# Changing an antibody's interface with an HMA domain-containing protein

The starting design was an antibody Fv, made of a VH and a VL chain, that sat against a largely helical face of an HMA domain-containing protein. All structures and binding outcomes described here were computed, not measured.

Target sequence: MKRAKLLIVFLLVTIAFSSNAQSKKLVKESFKVWGKCDMCQERIEDFSYEIEGVKFCRWNISTKIFNVKYDPKKTSTEKIQKAIASIGHDTELYSAKEEDYNNLHFCCKYERKK

Starting design: VH: EVQLLESGGDLIQPGGSLRLSCAASGVTRGLRAMSWVRQAPGKGLEWVSIIFASGSTYYADSVKGRFTISRDNSKNTLYLQMHSLRAEDTAVYYCARLESLDYRFVWGKGTTVTVSS VL: DIVMTQSPSFLSASVGDRVTITCRASQGVTINLAWYQQKPGKAPKLLIQAASTLASGVPSRFSGSGSGTEFTLTISSLQPEDFATYYCQQDYDLPFTFGQGTKVEIK

Here is the predicted structure of the unmutated complex.
Amino acid sequence: MKRAKLLIVFLLVTIAFSSNAQSKKLVKESFKVWGKCDMCQERIEDFSYEIEGVKFCRWNISTKIFNVKYDPKKTSTEKIQKAIASIGHDTELYSAKEEDYNNLHFCCKYERKK
Amino acid sequence: EVQLLESGGDLIQPGGSLRLSCAASGVTRGLRAMSWVRQAPGKGLEWVSIIFASGSTYYADSVKGRFTISRDNSKNTLYLQMHSLRAEDTAVYYCARLESLDYRFVWGKGTTVTVSS
Amino acid sequence: DIVMTQSPSFLSASVGDRVTITCRASQGVTINLAWYQQKPGKAPKLLIQAASTLASGVPSRFSGSGSGTEFTLTISSLQPEDFATYYCQQDYDLPFTFGQGTKVEIK
């Protein structure tokens, strides 16, 4: 539990605001995901929104940078990167299996991570 | 469950203009990649156009310069604006949504465009 | 554009027959090939994706094989409800072109 009551050391909080003031803390993170084209953007983003705990994501086609907000109680950067690799896209922490990469369509055949 | 319903097909004279609409329901993440495919009477399927979530568009050579694919994400509606219509544009026009994970299309029911004097 | 050519364009067969339809691509498309069934007045229905993967709810008498430029759809025992036109489509590169179709009639 985030101890909102432990935070009263800094300020008295009215009871009227406290019950829903304890928003879940989301983590923002950025990492490279390998991909090539609009189809890759569709795949990476659509799949990532299906990962439990992911609240927002965007993969930039030009920079290859994946930006994500997620609930750390439900997932982590390691789980997200491993999941994205499982659909054929290399990430900073995980490389896709060769068979998953080979099943990508031609327009999605990016240059693999070294 | 994704459902697609096309509308706006009509009988129109050569040289005319027409706008097709495709209303999508069950799209939890919005339209994403959307396509038009057509089928002339008694003929096979012909891919026409696609628009990606990025806004990038692609067209078959047979319609470039005459057709414009677009969308209104707030209404979950895909459009095909057709200009300079020709007899060979006569077809059933299908709206299709690309399920990007397995590269398959979910199809609408089609709307009929007839270009005739 | 990648040209997809189906053979035959038309066939007639009896219930219980094994039916084979072929599709040739003008250049290699790896396994990025789908098969669709279309009945009169209906939108196409996906049968096979990725050359050999049976779509959900499709009867097991349908199967697909091939890679590169040569692909086959097989119906192991033709049923009355299999009267339809069958299309291959490459989804390897834009434009995602279709074969001209194979019309199957049942005697």
């Amino acid at each position: 539990m985030k101890r909102a009551k432990l935070l009263i050391v800094f300020l008295l909080v009215t009871i009227a605001f406290s019950s829903n003031a304890q928003s879940k803390k989301l983590v923002k993170e950025s990492f490279k995901v390998w991909g090539k084209c609009d189809m890759c953007q569709e795949r990476i983003e659509d799949f990532s929104y299906e990962i439990e705990g992911v609240k927002f994501c965007r993969w930039n086609i030009s920079t290859k940078i994946f930006n994500v907000k997620y609930d750390p109680k439900k997932t982590s950067t390691e789980k997200i990167q491993k999941a994205i690799a499982s659909i054929g896209h290399d990430t900073e922490l995980y490389s896709a299996k060769e068979e998953d990469y080979n099943n990508l369509h031609f327009c999605c055949k990016y240059e693999r991570k070294k | 469950e994704v459902q697609l319903l096309e509308s706006g097909g009509d009988l129109i004279q050569p040289g005319g203009s027409l706008r097709l609409s495709c209303a999508a329901s069950g799209v939890t993440r919005g339209l994403r990649a959307m396509s038009w495919v057509r089928q002339a009477p008694g003929k096979g399927l012909e891919w026409v156009s696609i628009i990606f979530a990025s806004g990038s568009t692609y067209y078959a050579d047979s319609v470039k310069g005459r057709f414009t694919i677009s969308r209104d994400n707030s209404k979950n509606t895909l459009y095909l604006q057709m200009h300079s219509l020709r007899a060979e544009d006569t077809a059933v026009y299908y709206c299709a949504r690309l399920e990007s994970l397995d590269y398959r299309f979910v199809w609408g029911k089609g709307t009929t465009v007839t270009v005739s004097s | 554009d990648i040209v997809m050519t189906q053979s035959p364009s038309f066939l007639s067969a009896s219930v219980g027959d094994r039916v084979t339809i072929t599709c040739r691509a003008s250049q290699g498309v790896t396994i990025n090939l789908a098969w669709y069934q279309q009945k009169p007045g209906k939108a196409p229905k996906l049968l096979i994706q990725a050359a050999s993967t049976l779509a959900s709810g499709v009867p097991s008498r349908f199967s697909g094989s091939g890679s590169g430029t040569e692909f086959t759809l097989t119906i192991s025992s033709l049923q009355p409800e299999d009267f339809a036109t069958y299309y291959c489509q490459q989804d390897y590169d834009l434009p995602f072109t279709f074969g001209q179709g194979t019309k199957v009639e049942i005697k």

Residues are numbered sequentially along each chain. Antibody residues are labelled VH or VL, and unlabelled residues belong to the target.

VH covered the target's helical stretch from Asp38 to Tyr49. In CDR-H1, VH Arg32 formed salt bridges with Glu42, Glu45 and Asp46. In CDR-H2, VH Phe52 lay against Asp38, Met39 and Glu42, while nearby hydroxyl groups hydrogen-bonded to Asp38. CDR-H3 gathered around Arg43, and VL met a second patch at His105 and Phe106.

Each mutant was made from the best design so far, called the parent, and compared with it.

## The VH loops along the target helix

Once VH Arg32Tyr and VH Phe52Tyr were introduced, the predicted interaction with the target weakened greatly. The mutant could not be placed reliably, so its contacts were unknown. Tyrosine cannot replace arginine's positive charge beside acidic residues, and an added hydroxyl might not fit where the phenylalanine ring lay. Either change, or both, could have been responsible.

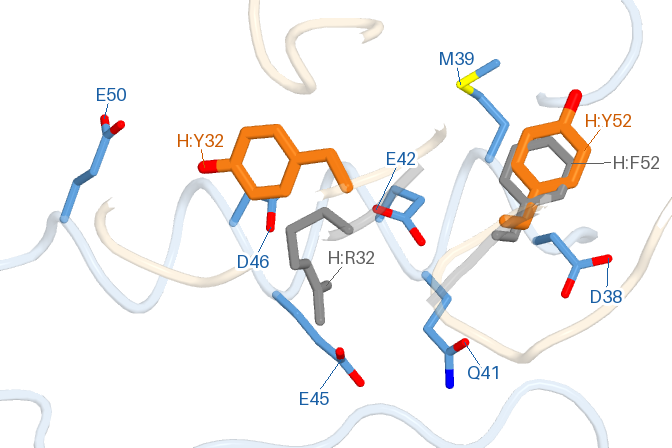
VH Arg32Tyr and VH Phe52Tyr are laid onto the parent's pose, with old side chains gray, new ones orange, and target residues including Asp38, Met39, Glu42, Glu45 and Asp46 blue. Dashes in these pictures mark polar contacts in a single prediction; the text counts only contacts that most of the models share.

The modelled affinity conferred by VH Leu101Val, in CDR-H3, roughly equalled that of the parent. Leucine had touched Arg43 and Phe47. The shorter valine gave up the packing against Arg43 but kept the Phe47 contact and the backbone hydrogen bond to Arg43, which apparently sufficed. The starting design remained the parent.

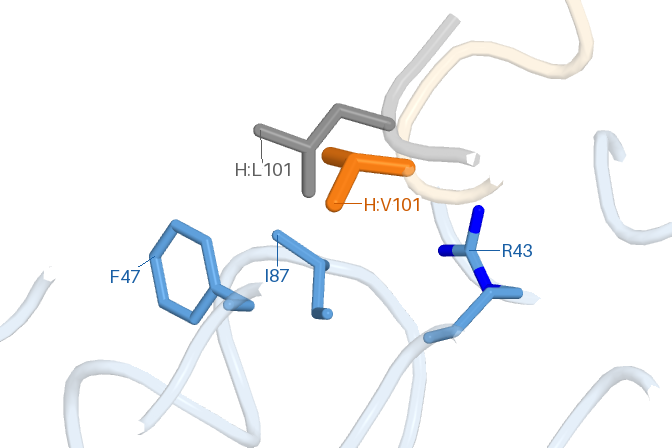
VH Leu101Val is shown near Arg43, Phe47 and Ile87, with the parent laid onto the mutant's pose.

When VH Phe52Asp and VH Tyr58Asp were assessed together in CDR-H2, the binder was predicted to underperform the parent by a wide margin. No dependable bound structure emerged. Both original residues had contacted Asp38, the phenylalanine by packing and the tyrosine by a hydrogen bond. Replacing their rings with negative charges probably cost packing and repelled this acidic surface.

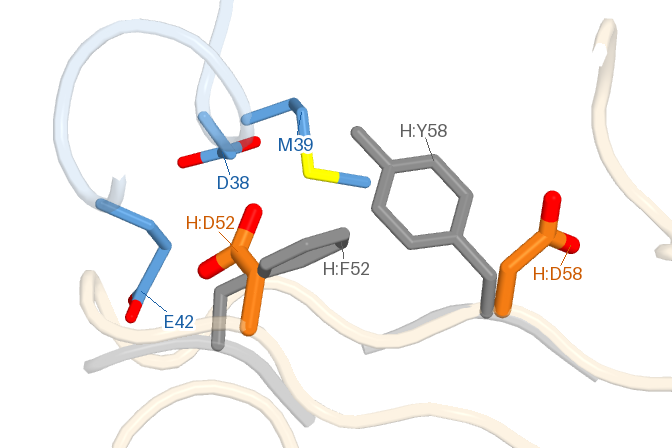
VH Phe52Asp and VH Tyr58Asp are laid onto the parent's pose beside Asp38, Met39 and Glu42.

For VH Ser100Ala with VH Leu101Val, the computed consequence for complex formation was a gain. Alanine lost the serine's hydrogen bonds to Asp46 and the Glu42 backbone, yet still nestled against Glu42 and Arg43 and kept its backbone bond to Arg43. Valine behaved as before. Since valine alone had made little difference, the gain appeared to need the alanine, by itself or in combination. A hydroxyl must shed water to enter an interface, and its bonds may not have repaid that cost. This mutant became the parent.

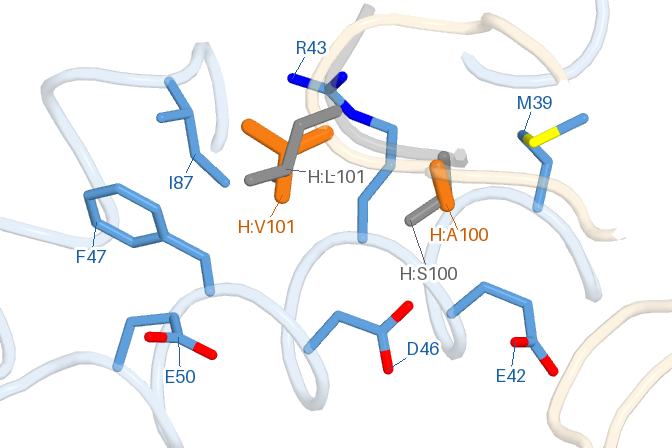
VH Ser100Ala and VH Leu101Val are shown with Glu42, Arg43, Asp46 and Phe47.

Per the model, VH Ala100Ser with VH Tyr103Met probably left affinity about the same. Serine regained its hydrogen bonds to Asp46 and the target backbone. The tyrosine had spanned Met39, Arg43, His105 and Cys108, whereas methionine touched only Met39. VL also lost contacts with His105, although VL Asn32 gained a bond to the Asn103 backbone. The contacts did not explain the even result, and the two changes may have offset each other. Neither was kept.

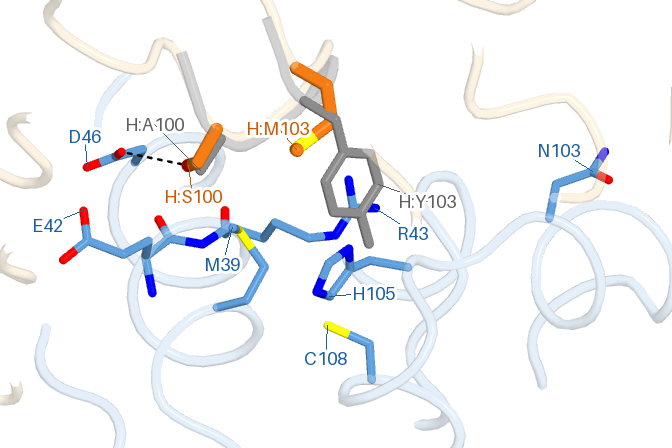
VH Ala100Ser and VH Tyr103Met are shown among Met39, Glu42, Arg43, Asp46, His105 and Cys108.

## The CDR-L1 rim and the acidic patch

With VL Thr30Ala and VL Ile31Phe introduced in CDR-L1, the predicted interaction persisted essentially unaltered. Threonine had only grazed Asn102, and isoleucine had rested on Asn103. Neither replacement held a lasting contact, which suggested that these rim contacts contributed little. The parent stayed.

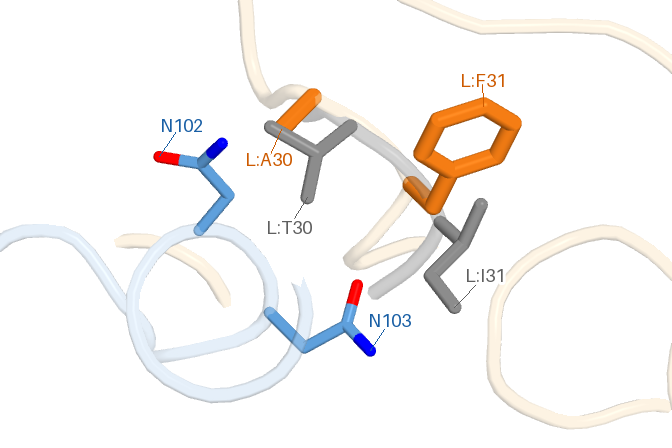
VL Thr30Ala and VL Ile31Phe are shown beside Asn102 and Asn103.

The affinity expected from VH Phe52Asn with VL Thr30Asn trailed far behind the parent's. The model found no trustworthy way to seat this mutant. A small polar amide would poorly replace the ring that had covered Asp38, Met39 and Glu42, while the threonine had merely brushed Asn102. Every mutant lacking VH Phe52 had fared badly, making its loss the likelier cause, although it was never changed alone.

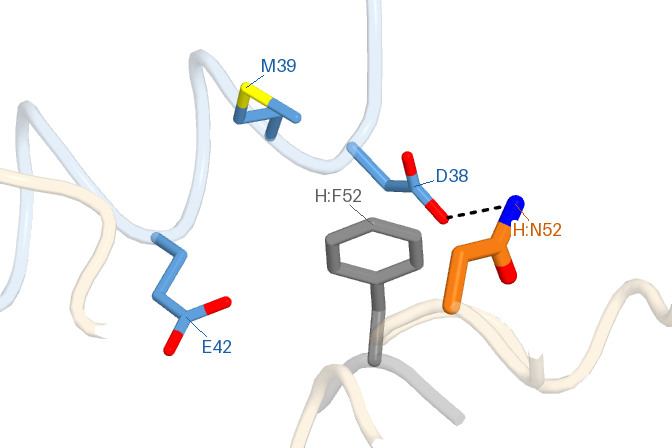
VH Phe52Asn is shown with Asp38, Met39 and Glu42.

Assessed with VH Arg32Gln alone, the binder underperformed the parent in the prediction. Glutamine is long and polar but uncharged, and it simply leaned on Asp46 where arginine had paired with Glu42, Glu45 and Asp46. This pointed to the value of a positive charge facing that cluster.

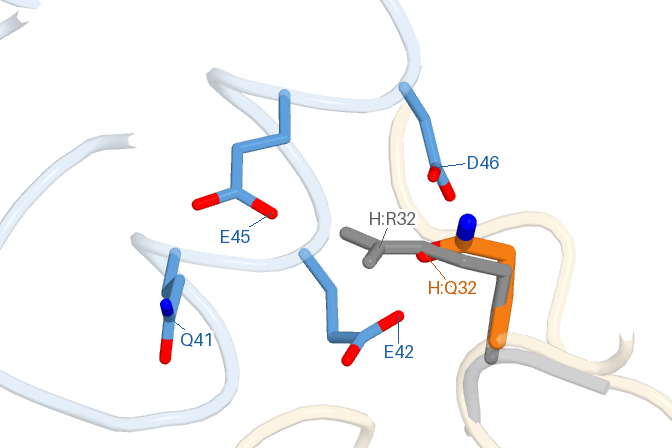
VH Arg32Gln is shown opposite Gln41, Glu42, Glu45 and Asp46.

## CDR-L3 and CDR-H3

The predicted consequence of VL Asp91Gly, in CDR-L3, was a gain in complex formation. Aspartate had packed against His105 and hydrogen-bonded to it, while glycine made only light contact. Its neighbours engaged instead: VL Thr30 met Asn103, VL Asn32 bonded to the Asn103 backbone, and the VL Tyr92 backbone bonded to His105. Some packing on Glu42, His105 and Cys108 was lost elsewhere. Removing the side chain may have let the VL loops settle better, or spared the cost of burying a charge. The change was carried forward.

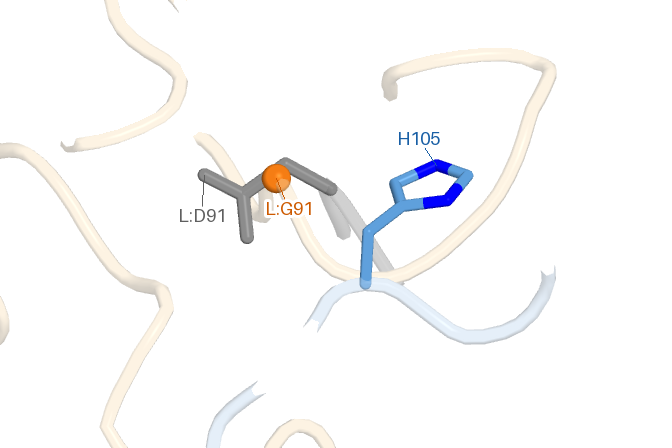
VL Asp91Gly is shown next to His105.

According to the model, VH Ala100Glu with VH Val101Ile probably lowered affinity. Isoleucine reached Arg43 and Ile87 as well as Phe47, but glutamate lost alanine's hold on Glu42 and Arg43, and neither position kept its backbone bond to Arg43. Other contacts with Met39 and His105 also disappeared. A long acidic side chain near Glu42 and Asp46 plausibly displaced the loop, though the changes were not tested separately.

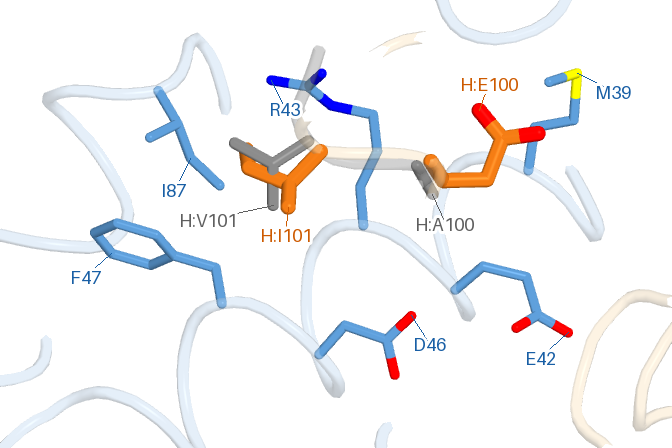
VH Ala100Glu and VH Val101Ile are shown with Glu42, Arg43, Asp46, Phe47 and Ile87.

## CDR-H2 and the edges of the site

After VH Tyr58Ser was introduced, the computed interaction stayed much as it was. The tyrosine had hydrogen-bonded to Asp38 in the starting design but hardly reached it in this parent, and serine made no consistent contact. The ring therefore seemed dispensable, but the change was not adopted.

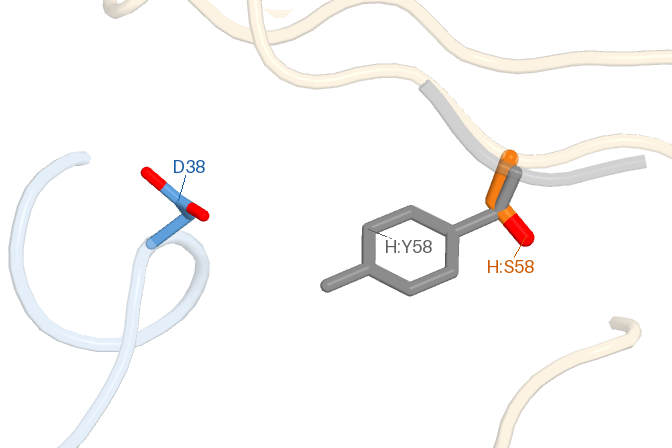
VH Tyr58Ser is shown near Asp38.

The predicted affinity conferred by VH Ala53Thr exceeded that of the parent. Alanine had bonded to Glu42 only through its backbone. Threonine kept that bond and added another from its hydroxyl, while the VH Ala33 backbone let go of Glu42. A short hydrogen-bond donor beside an already anchored carboxylate likely made the exchange worthwhile. This mutant became the parent.

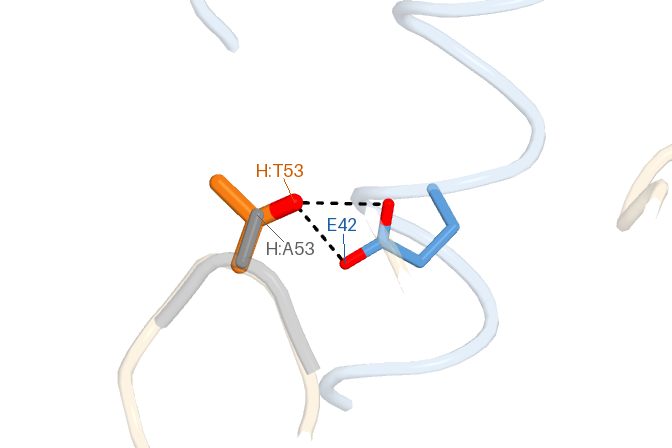
VH Ala53Thr is shown beside Glu42.

On assessment of VL Thr30Pro, at the CDR-L1 edge, the binder was predicted to perform like the parent. Proline rested on Asn103 as threonine had, so the hydroxyl seemed unnecessary. A new contact between VL Tyr92 and Leu104 brought no evident benefit, and threonine stayed.

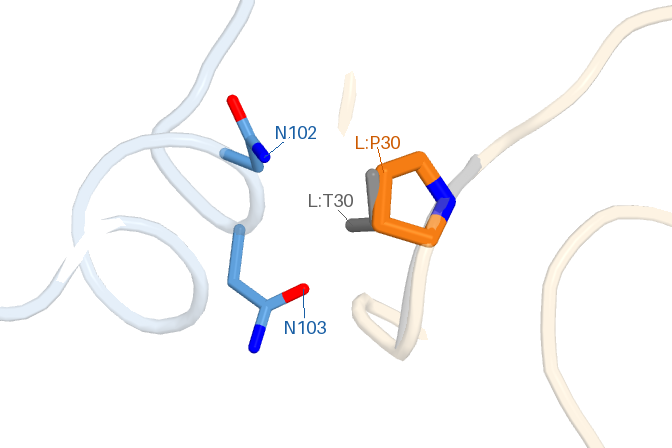
VL Thr30Pro is shown with Asn102 and Asn103.

For VH Ser54Leu, the modelled effect on complex formation was a loss. Serine had hydrogen-bonded to Asp38, whereas leucine lay against Gln41. Although VH Tyr58 regained its bond to Asp38, a bulky nonpolar side chain apparently suited this polar spot less well than a small hydroxyl.

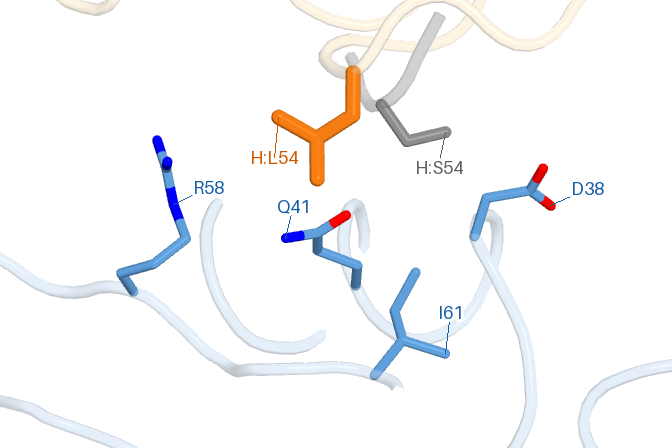
VH Ser54Leu is shown among Asp38, Gln41, Arg58 and Ile61 of the target.

## Polar contacts on both target patches

Per the model, VL Asn32His in CDR-L1 probably reduced affinity for the target. Both residues hydrogen-bonded to the Asn103 backbone, so the contacts did not account for the drop. The larger ring may have fitted less comfortably than the compact amide.

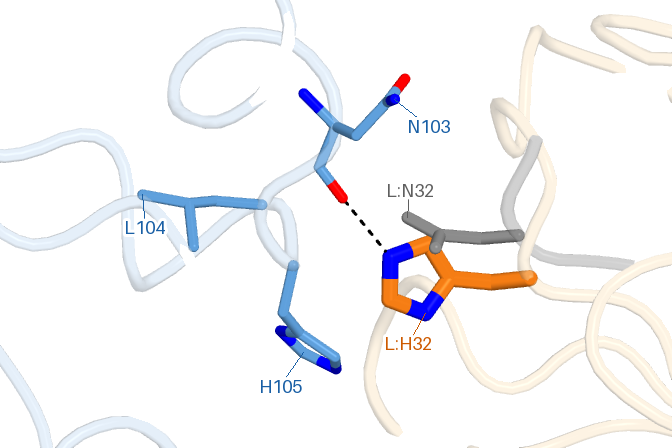
VL Asn32His is shown beside Asn103, Leu104 and His105.

Once VH Arg32Ser was introduced, the predicted interaction weakened. Serine hydrogen-bonded to Asp46, and the VH Ala33 backbone recovered its bond to Glu42, but the salt bridges to Glu42, Glu45 and Asp46 were gone. Arginine had also sat close to the target's like-charged Arg58. Together with the glutamine mutant, this suggested that attraction to the acids outweighed that repulsion.

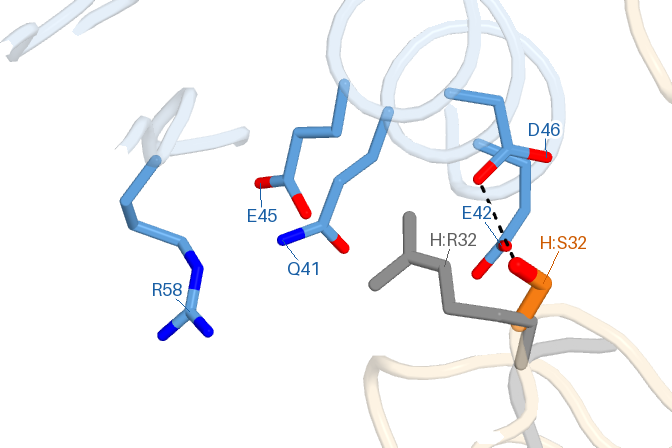
VH Arg32Ser is shown with Glu42, Glu45, Asp46 and Arg58 of the target.

The computed affinity with VL Tyr92Met, in CDR-L3, about matched the parent's. Methionine kept the packing and backbone pairing with Phe106 and also touched Leu104. Backbone bonds to His105 were lost here and at VL Gly91, but VL Leu94 supplied one. VL Thr30 also bonded to Asn103, and VH Ala33 to Glu42. These exchanges seemed to balance, and the parent was retained.

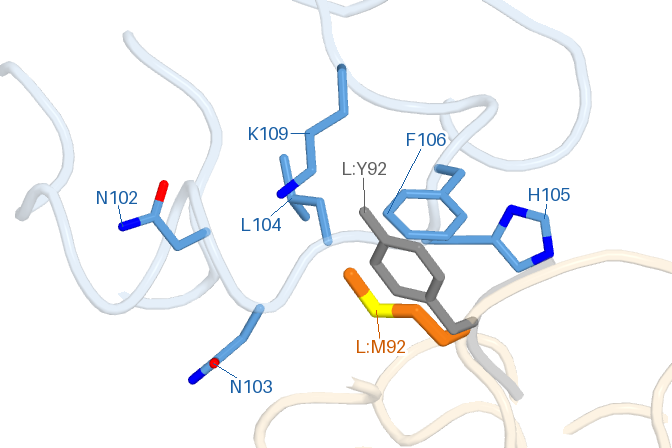
VL Tyr92Met is shown with Asn103, Leu104, His105 and Phe106.

## The whole interface

The best design carried VH Ala53Thr, VH Ser100Ala, VH Leu101Val and VL Asp91Gly. It was predicted to bind far better than the starting design, and its interface was modelled with confidence.

Final design: VH: EVQLLESGGDLIQPGGSLRLSCAASGVTRGLRAMSWVRQAPGKGLEWVSIIFTSGSTYYADSVKGRFTISRDNSKNTLYLQMHSLRAEDTAVYYCARLEAVDYRFVWGKGTTVTVSS VL: DIVMTQSPSFLSASVGDRVTITCRASQGVTINLAWYQQKPGKAPKLLIQAASTLASGVPSRFSGSGSGTEFTLTISSLQPEDFATYYCQQGYDLPFTFGQGTKVEIK

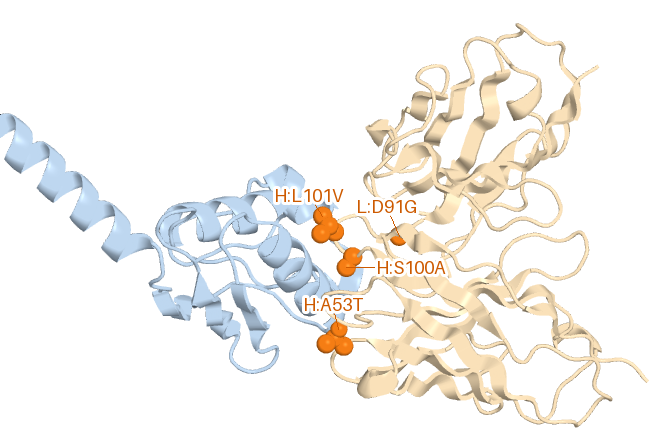
The final complex is shown with the target pale blue, the binder pale orange, and side chains that differ from the start as orange spheres.

Along the target's acidic helix, the predictions favored a positive charge at VH position 32 and small hydroxyl side chains at VH positions 53 and 54, facing Glu42 and Asp38. On the evidence of paired changes, they also favored phenylalanine at VH position 52 and alanine at VH position 100, with valine at VH position 101 enough to reach Phe47.

Around Asn103 and His105, they favored glycine at VL position 91 and asparagine at VL position 32, with backbone hydrogen bonds providing much of the contact. VH position 58 and VL positions 30, 31 and 92 looked more tolerant. The predictions argued against adding acidic side chains opposite the helix, giving up the VH arginine or phenylalanine, enlarging VH Ser54 or VL Asn32, and disturbing the backbone bonds between CDR-H3 and Arg43.